# Reading a minibinder interface, one mutant at a time

The target is a winged helix-turn-helix transcriptional regulator from a Chloroflexota bacterium, possibly a single domain of the protein.

Target sequence: MQRLHRRRNANVLTDAQVLVASGTFQVLSDPTRLRIIHELLSGPKSVGALAIACDVSASAVSHQLQRLRDLRLVSFTRKGNTLLYELTDDHVGSFCREALYHADHVVTGKGHR

Starting design, an 83-residue minibinder: SRRARQAILYDKLREVIFEYLSEKAPELSDADILDVIAEILDEIQQKLEEQPDATAEELFEQLKPEIDAALERVRRRKAAAAQ

Computed backbone of the complex, before any changes:
Amino acid sequence: MQRLHRRRNANVLTDAQVLVASGTFQVLSDPTRLRIIHELLSGPKSVGALAIACDVSASAVSHQLQRLRDLRLVSFTRKGNTLLYELTDDHVGSFCREALYHADHVVTGKGHR
Amino acid sequence: SRRARQAILYDKLREVIFEYLSEKAPELSDADILDVIAEILDEIQQKLEEQPDATAEELFEQLKPEIDAALERVRRRKAAAAQ
């Protein structure tokens, strides 16, 4: 029983895994959400800080952060009465970083590594 | 710049609203308070655009009816979910 269960899990992606991964890519395909996530790679940020860095309104950032929080891609911490947003999963940050690294090579024509 | 000033004012206004809701509705989690604020984001943005020189406290007082209405909607949703 345990042996067969472990074999199936090791060899096959589950439908739930596929749906979560696919949804993550769909969410990250939005340019504003991608910029927000890029800014969060350097640490927790307030809505205002993200709005300045991304050059969009604070309301627009707040709407995107609510969506990202609902999808469990960001969370928040409190520092006094200030809410700072951060990535919930370093893996989301890692593949966004790799995607942006690749995009830089495409745009600049420079070799990577 | 105007965008940067609005962003700073927005952060200050959120802090004022958060403090108010924490005191007025101690049963709400921080996530619930964010849901209250999320319901009025358009109203907040309108005030920021209309009154770029206002203080956060001034904007809060103007928004208080909308904040209170959004709070009651969130409270009703939480009460229904607990049933």

The target's site spans a helical face, including Gly48, Ser62 and Arg69, and a strand-and-loop wing running from Phe76 to Tyr85. The binder meets it with its first two helices. All structures and outcomes here are computed, and none comes from an experiment.

Every mutation is in the binder. Each mutant is built on, and compared with, the current lead, meaning the best design so far.

## Mutant 1

Problem: Ala7 in helix 1 rests against target Gly48 and Ile52, while Glu19 has no lasting contact. Does predicted binding go down after Ala7Met and Glu19Lys?

Solution: Yes, it goes down sharply, and the model cannot place the binder reliably. Methionine may be too large for alanine's niche, although Lys19 could also be responsible.

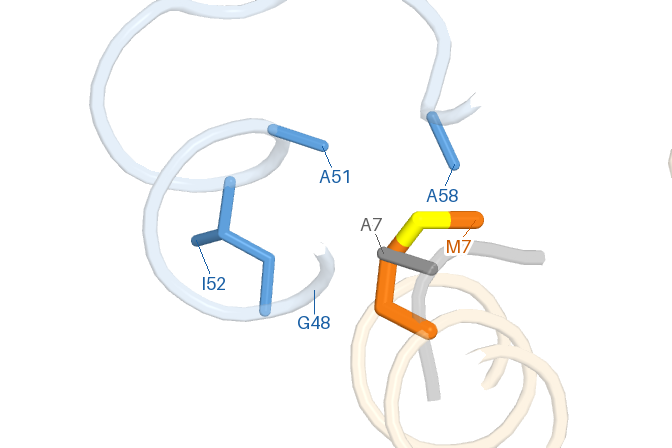
Ala7Met near target Gly48, Ala51, Ile52 and Ala58, with the old side chain gray, the new one orange and target residues blue. The close-ups each come from a single predicted structure, whose polar contacts are dashed; the discussion ignores those that don't recur across predictions.

## Mutant 2

Problem: Ala31 in helix 2 only grazes target Arg69 and Phe76. Does Ala31Gly impair predicted binding?

Solution: No, it improves predicted binding, and this mutant becomes the current lead. Gly31 just brushes Arg69. Binder Tyr10, Glu15 and Phe18 gain contacts with target Ser59, Leu83 and Phe76 respectively, while binder Ala4 leaves target Ile52. Removing the methyl group may let the helices settle differently.

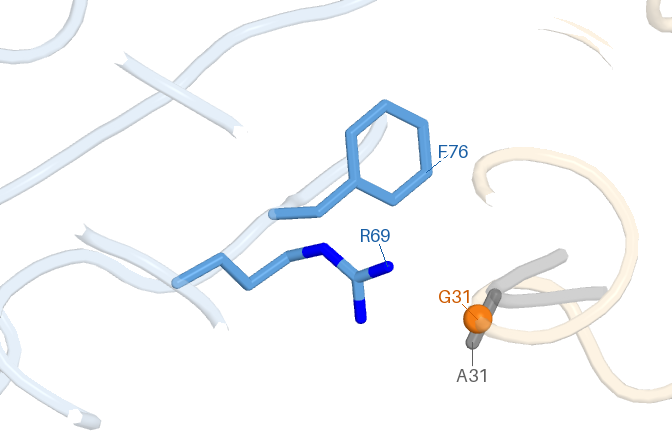
Ala31Gly beside target Arg69 and Phe76.

## Mutant 3

Problem: In helix 1, Asp11 hydrogen-bonds to target Ser46 and the Gly48 backbone, and Glu15 lies against target Asn81 and Leu83. Do Asp11His and Glu15Ala give the target a stronger predicted partner?

Solution: No, a far weaker one is predicted, with no dependable pose. Histidine probably cannot reproduce aspartate's hydrogen bonds, and alanine offers the wing little surface.

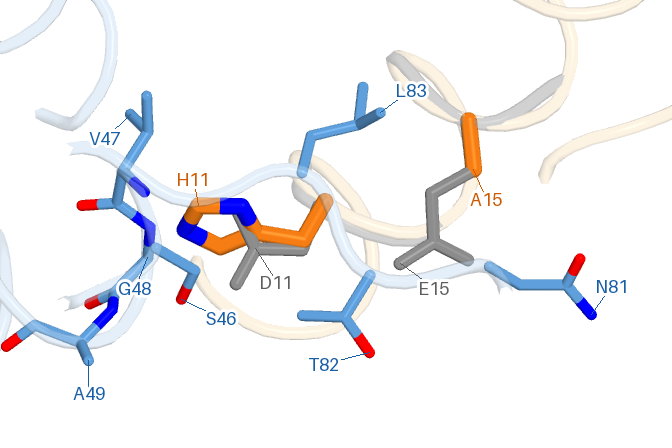
Asp11His and Glu15Ala overlaid on the earlier pose, near target Ser46, Gly48, Asn81 and Leu83.

## Mutant 4

Problem: Glu15 touches target Asn81 and Leu83, and Asp42 in helix 2 hydrogen-bonds to target His63. Would Glu15Asn with Asp42Ser help or hurt the modelled interaction?

Solution: They hurt it. Asn15 bonds to the Asn81 backbone but no longer reaches Leu83, and Ser42 finds no steady partner. Shortening either side chain could explain the loss.

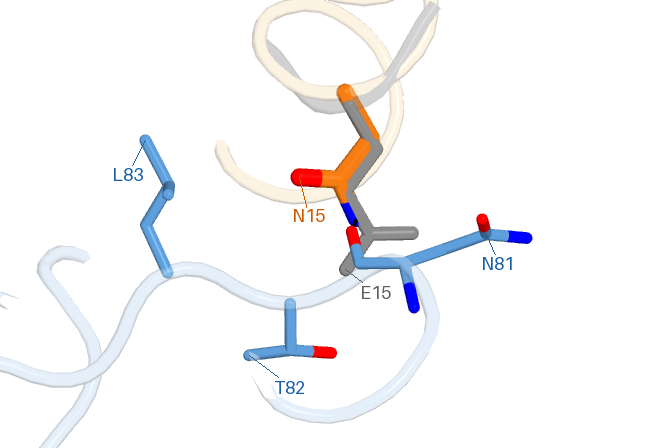
Glu15Asn beside target Asn81, Thr82 and Leu83.

## Mutant 5

Problem: Ala38 in helix 2 sits against target Gln66, and Glu15 against target Asn81 and Leu83. Is predicted complex formation favored or disfavored by Glu15Ser and Ala38Tyr?

Solution: It is disfavored in the model. Tyr38 keeps Gln66 and adds a hydrogen bond to target His63. Ser15 bonds to the Asn81 backbone but loses Leu83. The new bonds may not repay the lost packing or the added bulk.

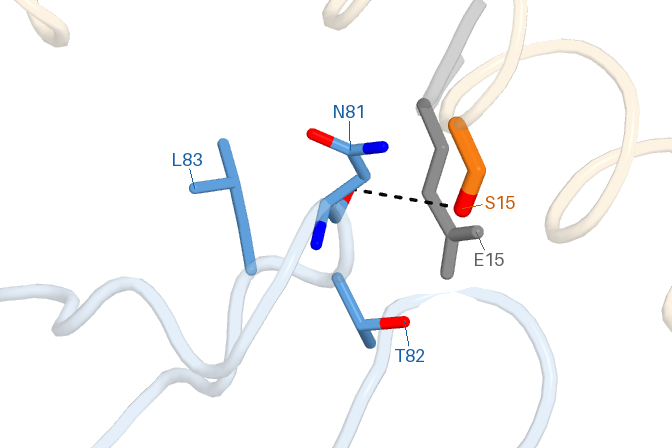
Glu15Ser beside target Asn81, Thr82 and Leu83.

## Mutant 6

Problem: Tyr10 in helix 1 covers target Val47, Ala58 and Ser59 and hydrogen-bonds to Ser62. Leu34 in helix 2 contacts target Arg69 and Phe76. Does predicted binding survive Tyr10Val and Leu34Phe intact?

Solution: No, it is predicted to weaken. Val10 reaches only Ala58. Phe34 trades Phe76 for target Gln66 and Tyr85, and binder Asp35 loses its bond to Gln66. Valine probably underfills the ring's space, though either mutation could be costly.

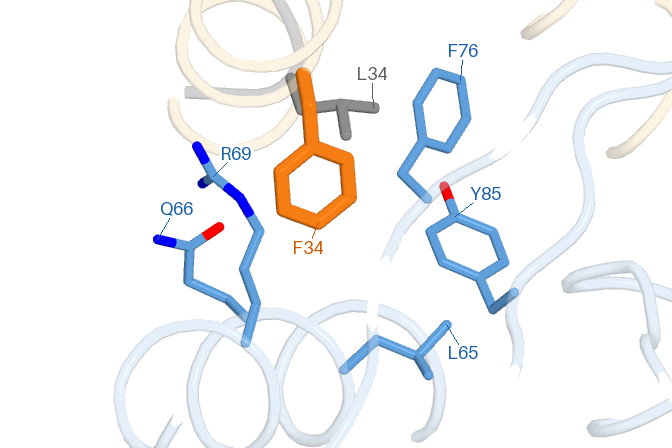
Leu34Phe among target Gln66, Arg69, Phe76 and Tyr85.

## Mutant 7

Problem: Tyr10 and Asp11 together engage target Ser46, Val47, Gly48 and the helix carrying Ser62. Does predicted binding fall after Tyr10His and Asp11Val?

Solution: Yes, it falls steeply, and the modelled placement becomes uncertain. Valine's side chain cannot hydrogen-bond, and histidine is smaller and more polar than tyrosine, so both may contribute.

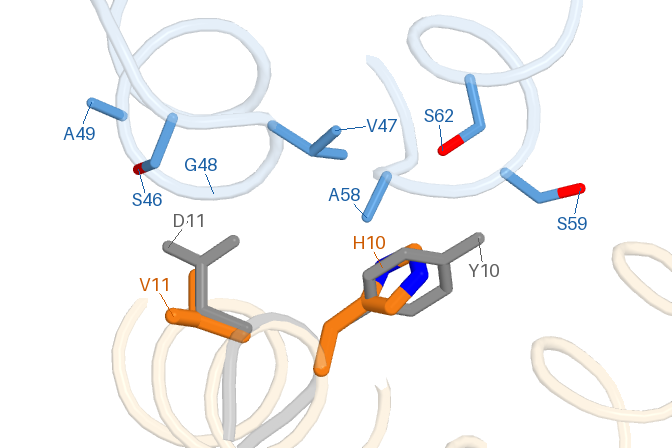
Tyr10His and Asp11Val overlaid on the earlier pose, near target Ser46, Val47, Gly48 and Ser62.

## Mutant 8

Problem: Phe18 in helix 1 lies on target Phe76, Arg78 and Leu83, next to Glu15's contacts with Asn81 and Leu83. Do Glu15His and Phe18Lys impair predicted binding?

Solution: Yes, predicted binding is badly impaired, with no convincing pose. Lysine plausibly suits neither the nonpolar patch nor positively charged Arg78, but His15's share is unknown.

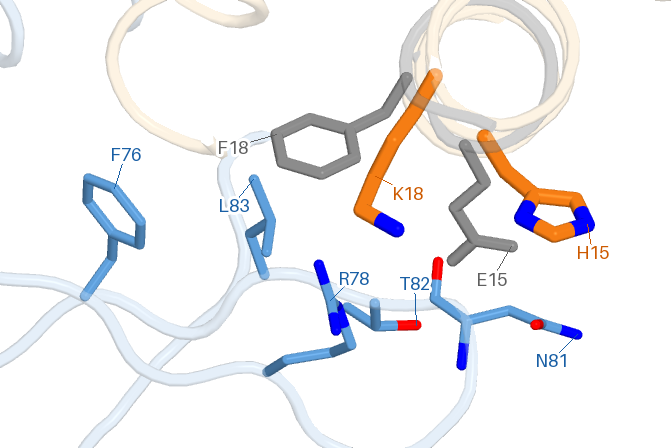
Phe18Lys and Glu15His near target Phe76, Arg78, Asn81 and Leu83.

## Mutant 9

Problem: Asp11 bonds to target Ser46 and Gly48, while Glu15 meets target Asn81 and Leu83. Do Asp11Asn and Glu15Leu make a stronger predicted partner than the current lead?

Solution: No, a much weaker one is expected, and no reliable complex emerges. Asparagine keeps aspartate's shape but lacks its charge, suggesting that charge matters, although Leu15 clouds the comparison.

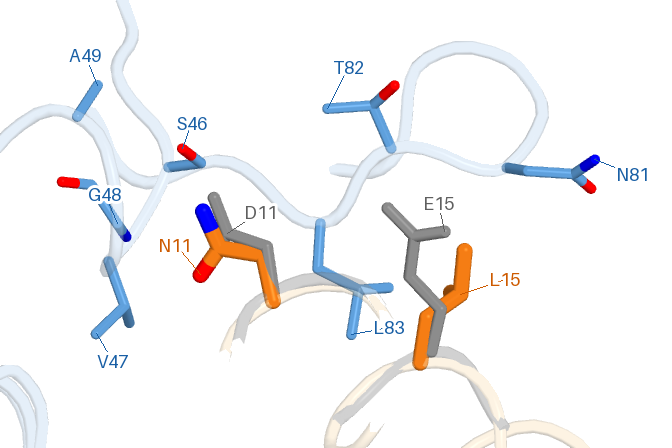
Asp11Asn and Glu15Leu overlaid on the earlier pose, near target Ser46, Gly48, Asn81 and Leu83.

## Mutant 10

Problem: Glu15 rests on the target's wing at Asn81 and Leu83. Would Glu15Met alone help or hurt the predicted interaction?

Solution: It hurts, in the model. Yet Met15 keeps both contacts and adds target Arg78 and Thr82, while binder Glu19 gains a salt bridge to Arg78. The contacts do not explain this result.

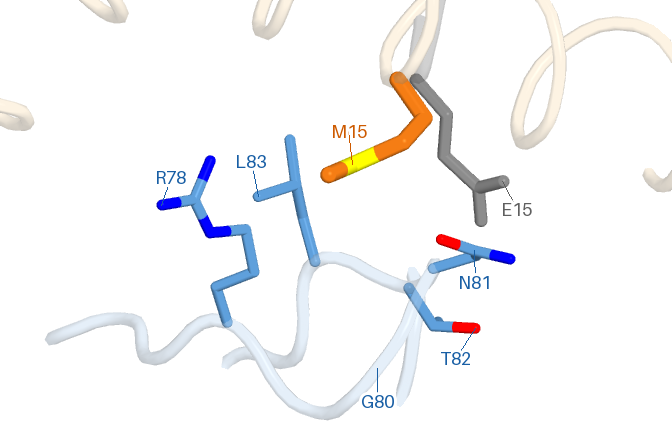
Glu15Met among target Arg78, Asn81, Thr82 and Leu83.

## Mutant 11

Problem: Asp11 bonds to target Ser46 and the Gly48 backbone at the start of a helix. Is modelled complex formation favored or disfavored by Asp11Lys?

Solution: It is strongly disfavored, and the model finds no trustworthy pose. This lone mutation shows how sensitive the position is. A helix's first turn exposes backbone NH groups, which likely welcome a carboxylate and not a positive amine.

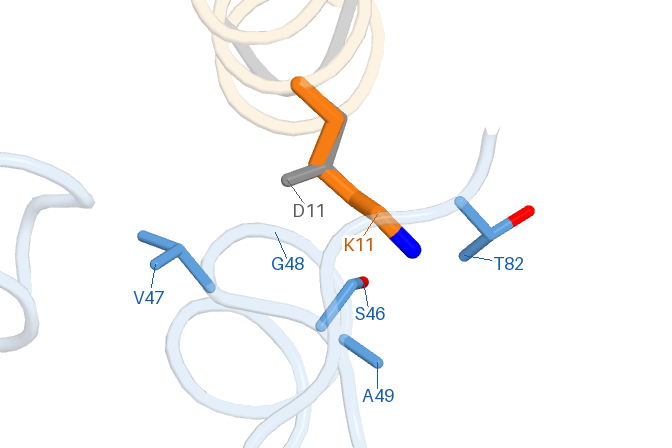
Asp11Lys overlaid on the earlier pose, near target Ser46, Gly48 and Thr82.

## Mutant 12

Problem: Arg3 in helix 1 forms a salt bridge with target Asp55. Tyr10 covers target Val47, Ala58 and Ser59 and bonds to Ser62. Does predicted binding survive Arg3Ile and Tyr10Phe intact?

Solution: Yes, and it is predicted to improve, so both mutations enter the current lead. Ile3 leans on Asp55, Phe10 touches all of tyrosine's partners, and binder Ala4 regains target Ile52. The ring appears to matter more than its hydroxyl, but neither mutation can be credited alone.

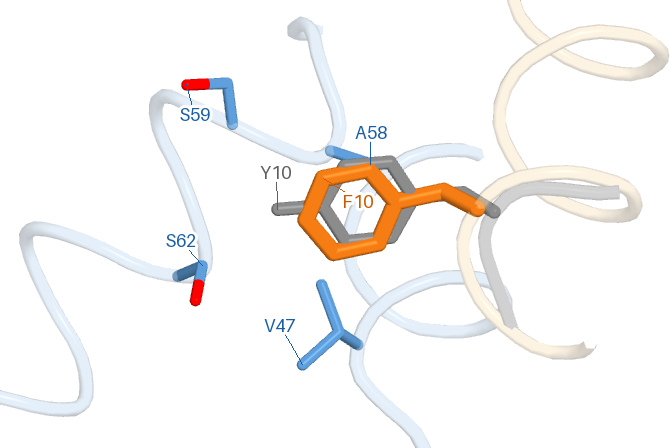
Tyr10Phe among target Val47, Ala58, Ser59 and Ser62.

## Mutant 13

Problem: Gln45 in helix 2 touches target Ser59, and Glu15 touches target Asn81 and Leu83. Does predicted binding drop after Glu15Ser and Gln45Ser?

Solution: Yes, it drops a long way. Ser15 again bonds to the Asn81 backbone and loses Leu83, and Ser45 scarcely reaches Ser59. Binder Phe10 and Phe18 also lose target Ser59 and Phe76 respectively. The short side chains may loosen both ends of the interface.

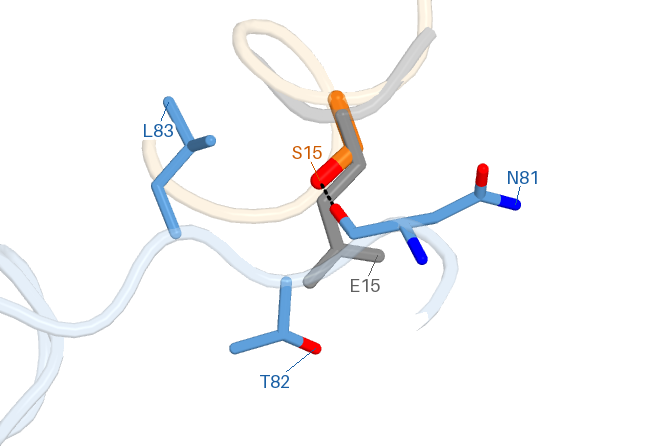
Glu15Ser near target Asn81, Thr82 and Leu83.

## Mutant 14

Problem: Ala7 meets target Gly48 and Ile52, and Phe10 spreads over target Val47, Ala58, Ser59 and Ser62. Do Ala7Gly and Phe10Ser impair modelled binding?

Solution: Yes, modelled binding is severely impaired, and the pose is unresolved. Both mutations remove nonpolar surface, and glycine may also destabilize helix 1.

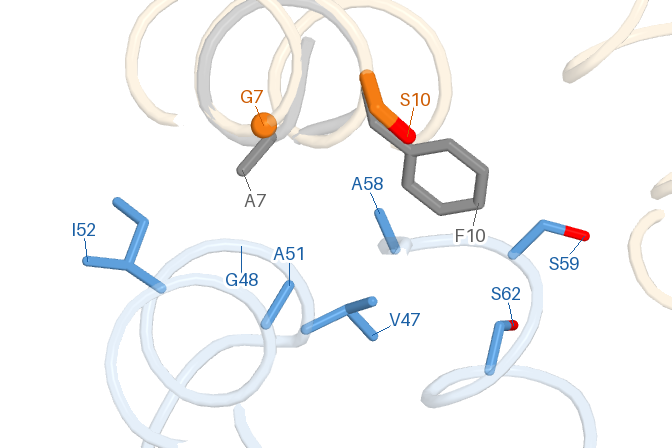
Ala7Gly and Phe10Ser overlaid on the earlier pose, near target Val47, Gly48, Ile52 and Ala58.

## Mutant 15

Problem: Arg14 in helix 1 lies against target Val47 and hydrogen-bonds to Tyr85, while Glu15 contacts target Asn81 and Leu83. Do Arg14Glu and Glu15Met give the target a stronger predicted partner?

Solution: Yes, a stronger one is predicted, and it becomes the current lead. Glu14 rests on Leu83, and Met15 spans target Arg78, Asn81, Thr82 and Leu83. Binder Leu34 gains Tyr85, though binder Asp35 now sits near the like-charged target Asp70.

Glu15Met alone hurt an earlier lead, so its effect may depend on context. Perhaps Glu14 restores negative charge near the wing, but Arg14Glu is not tested alone.

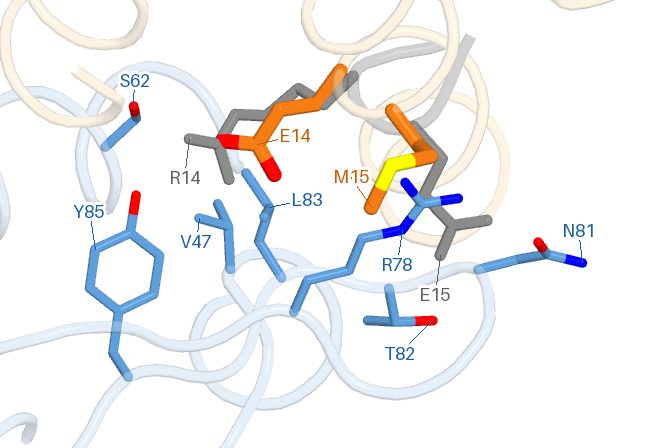
Arg14Glu and Glu15Met near target Val47, Arg78, Asn81, Leu83 and Tyr85.

## Mutant 16

Problem: Lys12 in helix 1 has no persistent target contact. Would Lys12Ala help or hurt the predicted interaction?

Solution: Neither, really: the prediction is about level, and the current lead keeps Lys12. Ala12 also stays clear of the target, which probably explains the indifference.

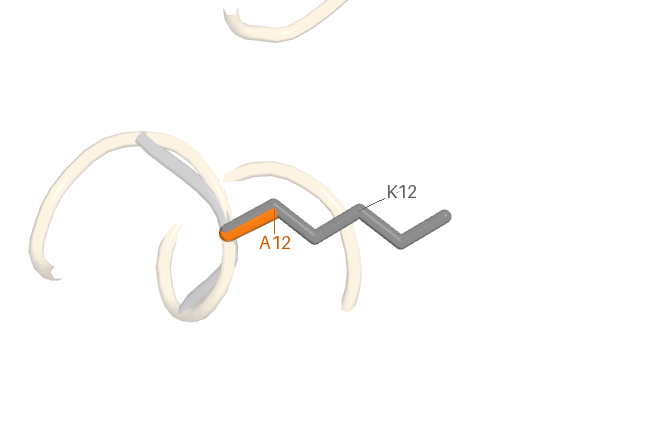
Lys12Ala, with no target residue near enough to draw.

## Mutant 17

Problem: Asp11 bonds to target Ser46 and Gly48, and Glu14 rests on target Leu83. Is predicted complex formation favored or disfavored by Asp11Glu and Glu14Asp?

Solution: It is disfavored in the model, so the current lead stands. Glu11 keeps both bonds and adds one to target Thr82, consistent with a need for a carboxylate. Asp14 hardly reaches Leu83, and binder Phe18 loses target Phe76. Side-chain length may matter at either position.

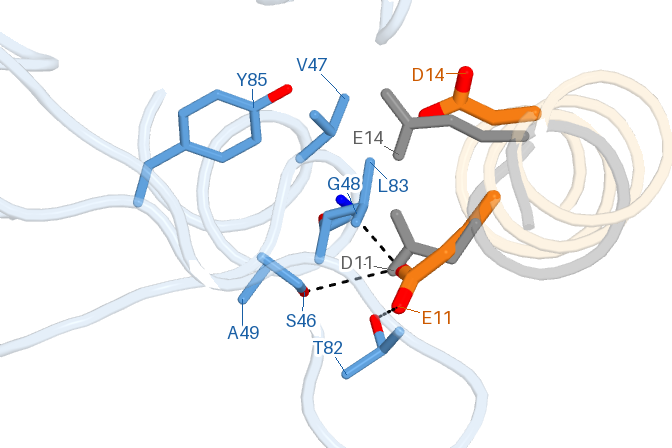
Asp11Glu and Glu14Asp near target Ser46, Gly48, Thr82 and Leu83.

## What this target wants from a binder

The best design is mutant 15, which carries Arg3Ile, Tyr10Phe, Arg14Glu, Glu15Met and Ala31Gly. It is predicted to bind far better than the starting design, with a confidently modelled interface.

Final sequence: SRIARQAILFDKLEMVIFEYLSEKAPELSDGDILDVIAEILDEIQQKLEEQPDATAEELFEQLKPEIDAALERVRRRKAAAAQ

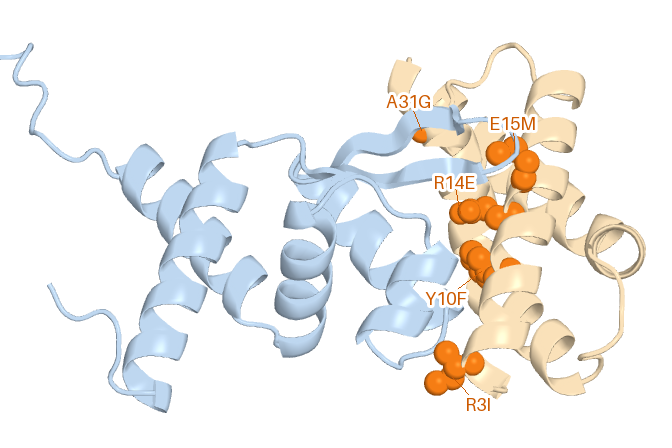
The final complex, with the target pale blue, the binder pale orange and side chains that differ from the start as orange spheres.

The predictions favor aspartate at binder position 11, bonded to target Ser46 and the Gly48 backbone. Every mutant lacking a carboxylate there loses its pose. They also favor an aromatic ring at binder position 10, over target Val47 and Ala58, and a small Ala7 against target Gly48 and Ile52, though both lessons rest on paired mutations.

On the target's wing, the predictions favor binder Phe18 against Phe76 and Leu83, with binder Glu14 and Met15 as a pair and Glu19 bridging to Arg78. In binder helix 2, they favor glycine at position 31. The best design also keeps Leu34 on target Phe76 and Tyr85, Asp35 paired with target Arg69, Leu41 on target Ser62 and His63, and Gln45 on target Ser59.

The predictions argue against lysine at binder position 11 and, less cleanly, against bulk at 7, small residues at 10, short side chains at 15 and 45, and lysine at 18. Extra contacts alone do not ensure better predicted binding.